The target is a DUF2383 domain-containing protein from Acidobacteriota.

Target sequence: MDENNVISVVENLIETNRDGQKGYKDAAEHVKRPDLKTYFNEQSMERGRFAMELQAELAKLGKPDKKVSGSAGGAMHRAWIDTKVALGGGDKTILESVEAGEDDAKDTYNKALSGNLPETVKAMVQRQAASVQRAHDKVRDLRDQAKAAA

Starting minibinder: DRELFRRLARREDPELIEKIREVKARRGNGKPPPSKFSPEEREAARLAIRIVLGEDTDDFTAADLDAIARELRKFFREERAQ

The two are predicted to dock like this:
């Protein structure tokens, strides 16, 4: 994998984590269950940390001043979540939306790992991917519990 | 960037998107009772139209947007009753 491809992969992962950071924070502000609010805030902070770790790697790859924010698509998705909540969507609705975003984040990490990343980058991305996978599985389980209780 | 949003919305809200398509298909066919919706509800309708149809909201009348918002509100009331 050439150096430009590695830079592009790292930039994409930063964007994904910024979307996740903002998405979890927005979800935490809307959920009614206190346990979901706590968990979503913790996940938001973790995604911010992942973005910072990846940003440091981007600097080592020759892009120290490159700033990568979340995507326009992620912002639209958060606006859609806010809209559904305003029209009467509850915690089940929010969990469904968070799970969809986490499924996309999980797939983005798996795609990044299918390439030939340098060992220092690969180890970090593998650790972050494991955390994203665990979060996805937990959110899916919480969504399924909320669906069954309805 | 719009593709991410469409992918997420299709995965999370397939039933809601189908109801929006049904409202579009019957616009101009029947005349439901007049109703008024908040600016927030109309913005929800605009976003739904952009997601589902990939269309500019400029082609939709206030009545069209009200019909979509009414269907979205009904959808969530029915979910809460279950």
């Amino acid at each position: 994998m050439d150096e430009n491809n590695v830079i592009s992969v790292v930039e994409n992962l930063i964007e994904t984590n910024r979307d996740g950071q903002k998405g979890y924070k927005d979800a935490a502000e809307h959920v009614k269950r206190p346990d979901l609010k706590t968990y979503f805030n913790e996940q938001s902070m973790e995604r911010g940390r992942f973005a910072m770790e990846l940003q440091a790697e981007l600097a080592k790859l020759g892009k120290p001043d490159k700033k990568v924010s979340g995507s326009a698509g992620g912002a639209m998705h958060r606006a859609w979540i806010d809209t559904k909540v305003a029209l009467g969507g509850g915690d089940k609705t929010i969990l469904e939306s968070v799970e969809a975003g986490e499924d996309d984040a999980k797939d983005t990490y798996n795609k990044a790992l299918s390439g030939n990343l340098p060992e220092t980058v690969k180890a970090m991305v593998q650790r972050q991917a494991a955390s994203v996978q665990r979060a996805h599985d937990k959110v899916r389980d919480l969504r399924d519990q909320a669906k069954a209780a309805a | 960037d719009r593709e991410l949003f469409r992918r997420l919305a299709r995965r999370e809200d397939p039933e809601l998107i189908e109801k929006i398509r049904e409202v579009k298909a019957r616009r101009g066919n029947g005349k439901p009772p007049p109703s008024k919706f908040s600016p927030e509800e109309r913005e929800a309708a605009r976003l739904a139209i952009r997601i589902v149809l990939g269309e500019d909201t400029d082609d939709f009348t206030a009545a069209d947007l009200d019909a979509i918002a009414r269907e979205l509100r009904k959808f969530f009331r029915e979910e809460r009753a279950q």

All structures and binding outcomes described here came from computation, and none from experiment.

The first step was E12L, in the binder's helix 1. The starting design had no reliable docked position, so Glu12 had no contacts to assign. Predicted affinity fell, and the substitution was dropped. The variant could not be placed reliably either, which left no structural explanation.

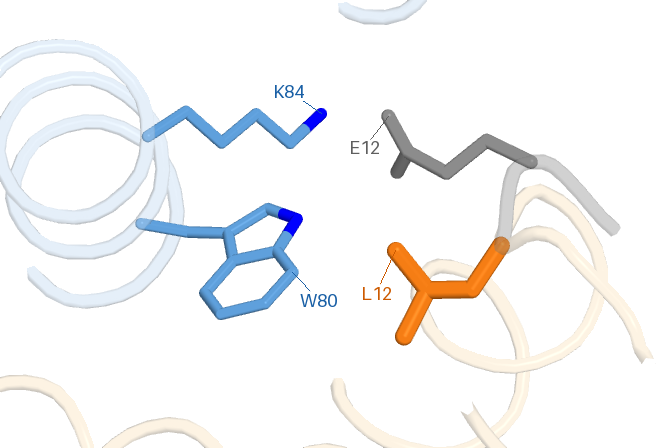
E12L near target Trp80 and Lys84, with the old binder laid onto the new pose, the old side chain gray, the new one orange and target residues blue. Dashes in these pictures mark polar contacts in a single prediction; the text follows the consensus of the predictions, so the two can differ.

L8R replaced a leucine in the same helix, likewise without known partners. The modelled interaction got stronger, and this became the parent sequence. The binder now had a credible pose, with Arg8 lying against target Asp104 in a salt bridge. That charge pair probably helped fix the helix in place.

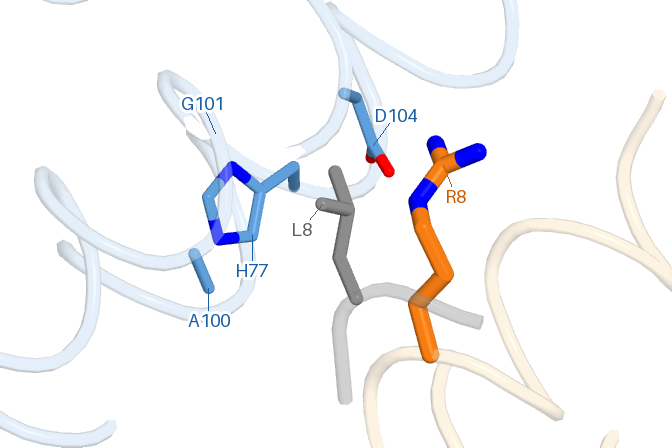
L8R with target His77, Ala100, Gly101 and Asp104.

R2A/R73K changed two binder arginines: Arg2 in helix 1, which rested on target Met76, and Arg73 in helix 4, which grazed target Leu87. The pair came out ahead in the prediction and was kept. Ala2 still met Met76, and Lys73 sat more fully on Leu87. Binder Asp1 gained target Ala72, while binder Glu41 and Ala44 lost target Leu87 and Thr83, respectively. Less bulky side chains may have suited these hydrophobic partners, but neither substitution could be credited alone.

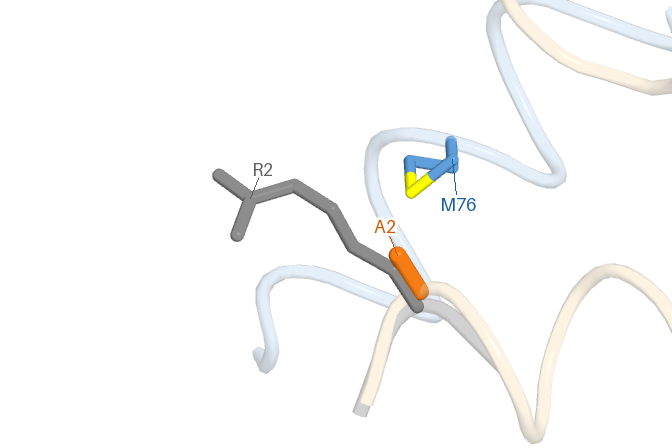
R2A beside target Met76.

F76L altered a helix 4 ring that spanned target Lys84, Leu87, Gly88, Gly89 and Thr93. It was predicted to diminish binding and was set aside. Leu76 reached only Lys84 and Leu87, and binder Ile51 lost its contact with target Trp80. Either loss could have mattered in this parent sequence.

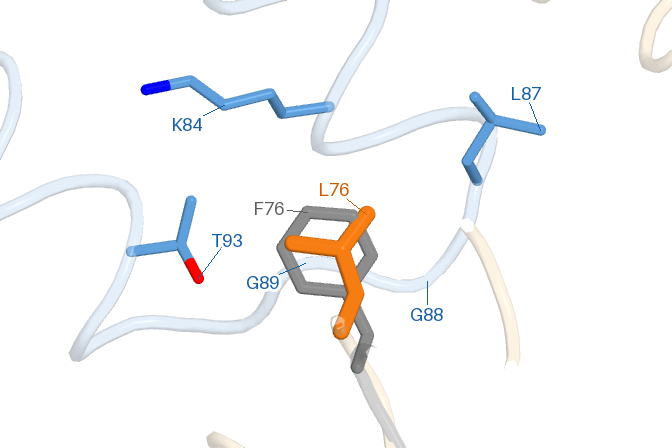
F76L with target Lys84, Leu87, Gly88, Gly89 and Thr93.

K73Q removed the charge from the binder lysine lying on target Leu87. Predicted affinity was essentially unchanged, so Lys73 stayed. Gln73 also lay on Leu87, and binder Glu41 and Ala44 recovered their earlier contacts. The side chain's aliphatic stem apparently mattered more here than its charge.

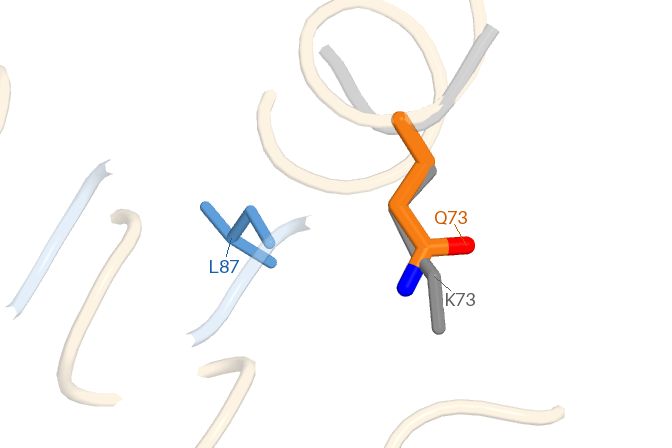
K73Q against target Leu87.

A9Q/A48V enlarged two binder alanines. Ala9 in helix 1 brushed target Trp80, and Ala48 in helix 3 brushed both Trp80 and Thr83. The variant came out far behind in the prediction and was discarded. It no longer docked reliably. The alanines may have been leaving room for the tryptophan, although either substitution could have caused the loss.

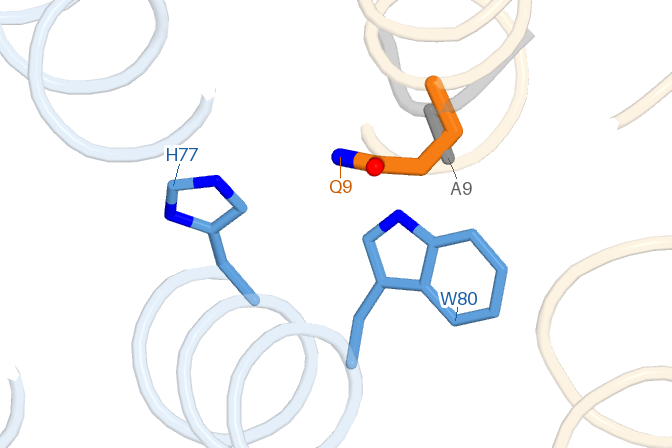
A9Q near target His77 and Trp80.

E12F/A48F put rings at that same Ala48 and at binder Glu12. In the parent sequence, Glu12 hydrogen-bonded to target His77 and Ser97, formed a salt bridge with Lys84, and lay against Ser97 and Ala100. Predicted affinity fell steeply, and the pair was rejected. Again no dependable pose emerged. Phenylalanine could make none of the glutamate's polar bonds, and a ring at 48 may have crowded target Trp80, but the two effects could not be separated.

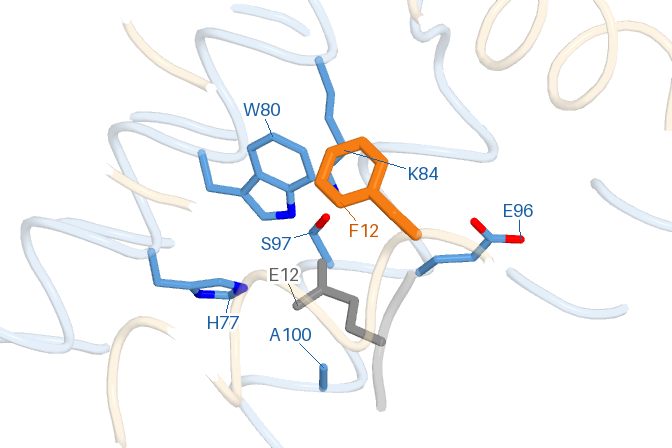
E12F, with the variant laid onto the earlier design's pose, among target His77, Trp80, Lys84, Glu96, Ser97 and Ala100.

R8K/R80L changed binder Arg8, the partner of target Asp104, and Arg80 in helix 4, which hydrogen-bonded to the backbone of target Gly88. The combination was predicted to be tolerated, with no clear gain, and the parent sequence stood. Lys8 preserved the salt bridge, Leu80 only skimmed Gly88, and binder Phe76 lost target Thr93. Either cation seemed to serve at 8, and the backbone hydrogen bond looked dispensable in this pairing.

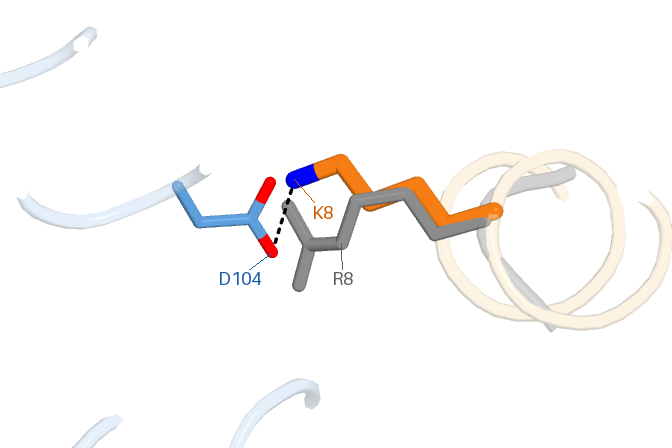
R8K opposite target Asp104.

I51L reshaped a helix 3 side chain that sat on target Ala79 and Trp80. It was predicted to boost binding and was carried forward. Leu51 held both contacts and added target Met76, although binder Asp1 lost its packing on target Ala72 and its hydrogen bond to the Gly73 backbone. Moving the branch point farther from the main chain probably gave a better fit to this hydrophobic patch.

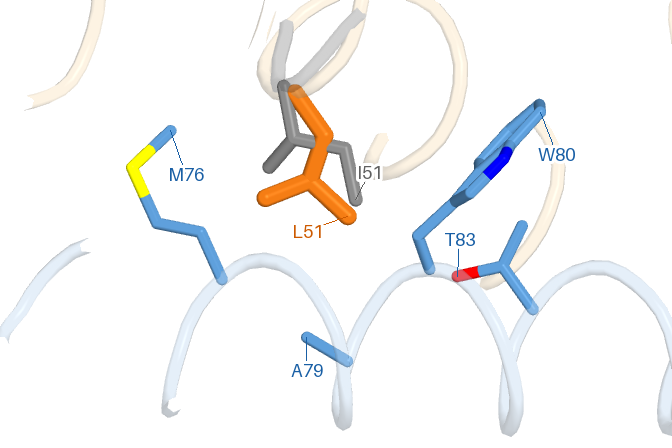
I51L with target Met76, Ala79, Trp80 and Thr83.

F5Y added a hydroxyl to the helix 1 ring nestled against target Met76, His77 and Trp80. The modelled interaction got much weaker, so Phe5 was retained. Tyr5 touched the same three residues, and the contacts alone did not explain the drop. Perhaps the hydroxyl lacked room, or was buried without a partner.

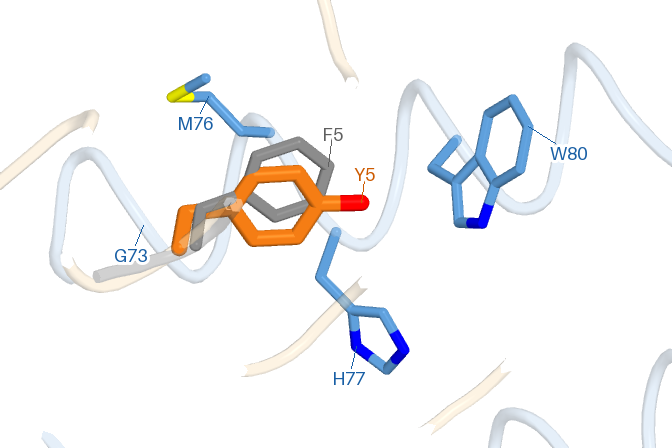
F5Y with target Gly73, Met76, His77 and Trp80.

S35E/A63I changed binder Ser35, in a loop, and Ala63, in helix 4, neither of which touched the target consistently. Predicted affinity rose, and both substitutions entered the parent sequence. The new side chains made no lasting target contact either. Any benefit was presumably indirect, perhaps through the binder's own fold, and could not be assigned to one of them.

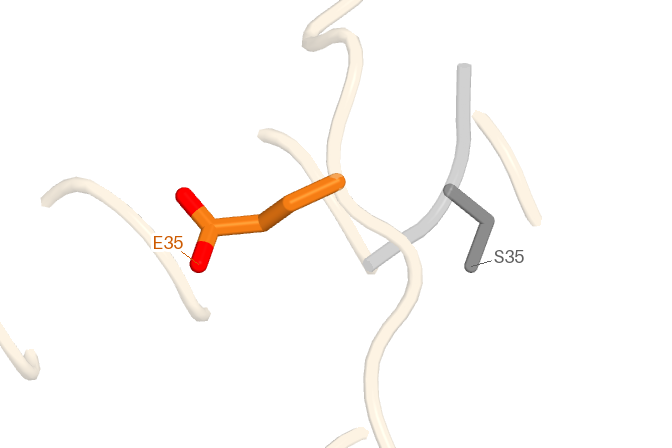
S35E, with the old binder laid onto the new pose and no target residue close enough to draw.

F5L returned to the binder phenylalanine that contacted target Met76, His77 and Trp80. This substitution was predicted to be severely damaging and was not adopted. Leu5 kept Met76 and His77 but fell short of Trp80, while binder Arg8 and Asp13 lost their packing on target Asp104 and Trp80, respectively. Taken with the tyrosine result, this suggested a site closely matched to a plain phenyl ring.

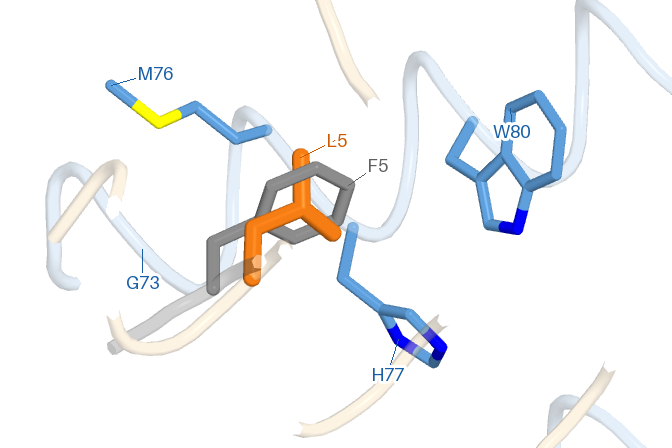
F5L with target Gly73, Met76, His77 and Trp80.

R8Y/E79Q neutralized binder Arg8, salt-bridged to target Asp104, and Glu79 in helix 4, at the fringe of target Lys92 and Thr93. The variant came out behind in the prediction, leaving the parent sequence in place. Tyr8 lay against Asp104 and hydrogen-bonded to it, while Gln79 had no persistent contact. Losing the charge pair at 8 was a plausible cause, consistent with the leucine and lysine results, though E79Q may have contributed.

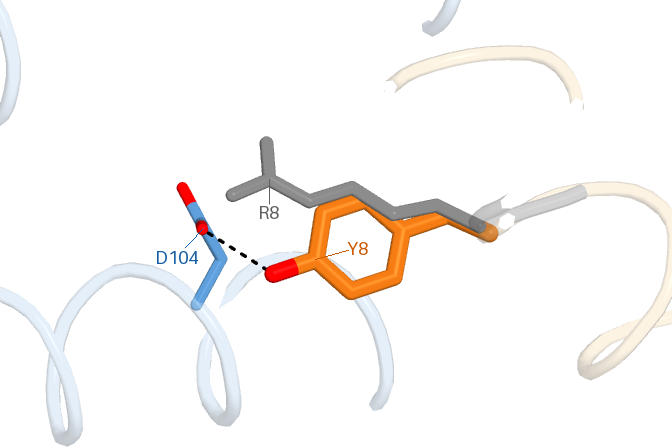
R8Y opposite target Asp104.

A9F/L72Y introduced aromatics at binder Ala9, which lightly touched target Trp80, and Leu72 in helix 4, which rested on target Leu87. Predicted affinity fell sharply, and neither was kept. The binder lost its defined pose, as it had when position 9 was enlarged before. Crowding near Trp80 would fit both results, but Tyr72 might equally have disrupted the packing on Leu87.

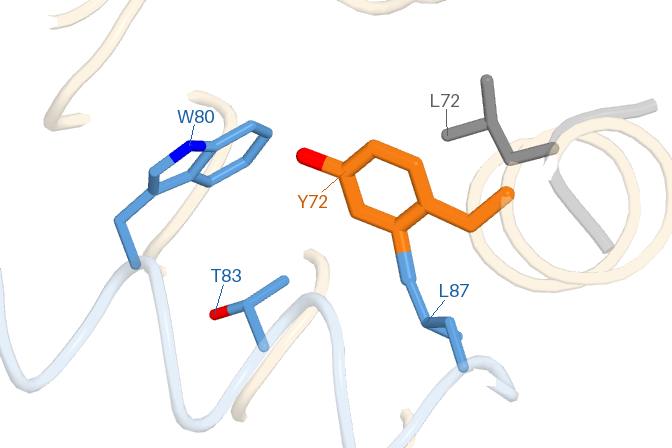
L72Y near target Trp80, Thr83 and Leu87.

D13E/V52I lengthened two binder side chains. Asp13, in a loop, packed against target Trp80 and Lys84, hydrogen-bonding to the first and forming a salt bridge with the second, despite the like charge of target Glu96 nearby. Val52 in helix 3 also touched Trp80. The modelled interaction got weaker, and the pair was dropped. Ile52 still met Trp80, and Glu13 kept both polar bonds but no longer packed on that ring. Binder Glu12 lost its bonds to target His77, Lys84 and Ser97 and came near the acidic Glu99 and Asp103. The extra length, at either position, probably disturbed this polar network.

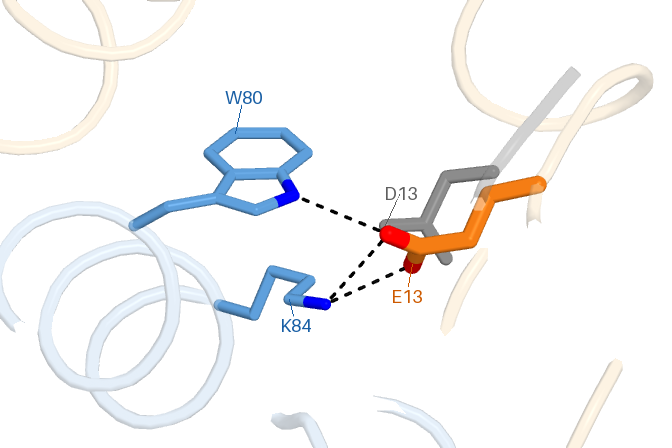
D13E with target Trp80 and Lys84.

F76L was then tried in the updated parent sequence, where binder Phe76 covered target Lys84, Leu87, Gly88 and Gly89. It came out about level in the prediction, and Phe76 remained. Leu76 again reached only Lys84 and Leu87, but this time there was no Thr93 contact to give up, and position 51, now leucine, kept its hold on target Trp80. The cost of removing the ring seemed to depend on the surrounding sequence.

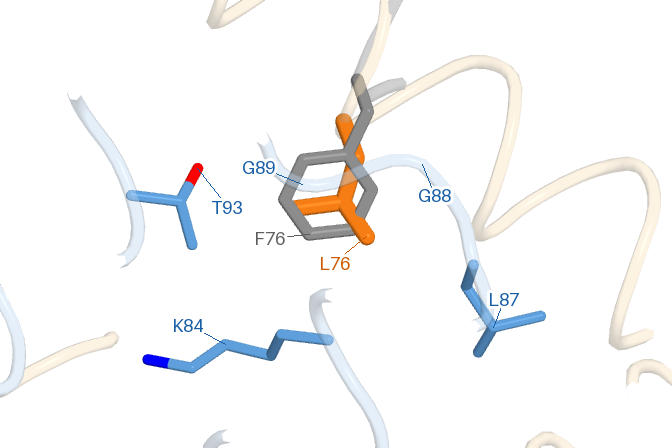
F76L in the updated binder, with target Lys84, Leu87, Gly88, Gly89 and Thr93.

The best design overall carried R2A/L8R/S35E/I51L/A63I/R73K. It came out far ahead of the start in the prediction and had a confidently modelled interface.

Final sequence: DAELFRRRARREDPELIEKIREVKARRGNGKPPPEKFSPEEREAARLAIRLVLGEDTDDFTAIDLDAIARELKKFFREERAQ

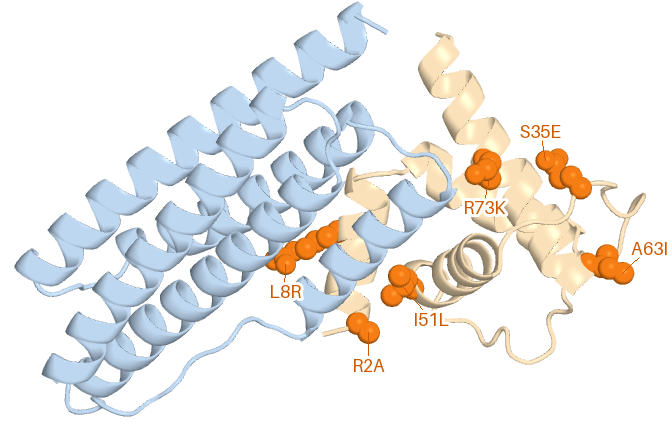
The whole final complex, with the target pale blue, the binder pale orange and side chains that differ from the start as orange spheres.

The predictions favored a binder that enclosed target Trp80 in closely fitted hydrophobic side chains: Phe5, Leu16, Ile20, Leu51 and Val52. Position 5 did best as phenylalanine, and leucine was preferred to isoleucine at 51. A second patch, around target Leu87, was covered by binder Ala44, Leu72, Lys73 and Phe76. It was more forgiving, accepting glutamine at 73 and, in one background, leucine at 76.

On the polar side, the predictions favored arginine or lysine at binder position 8, facing target Asp104. They also favored keeping binder Glu12 and Asp13, which shared target Lys84 while Glu12 bonded to His77 and Ser97 and Asp13 to Trp80. The clearest thing to avoid was tyrosine or leucine at binder position 5. Enlarging Ala9, Ala48 or Leu72, lengthening Asp13 or Val52, and making Glu12 hydrophobic also looked unfavorable, although most of that evidence came from paired substitutions.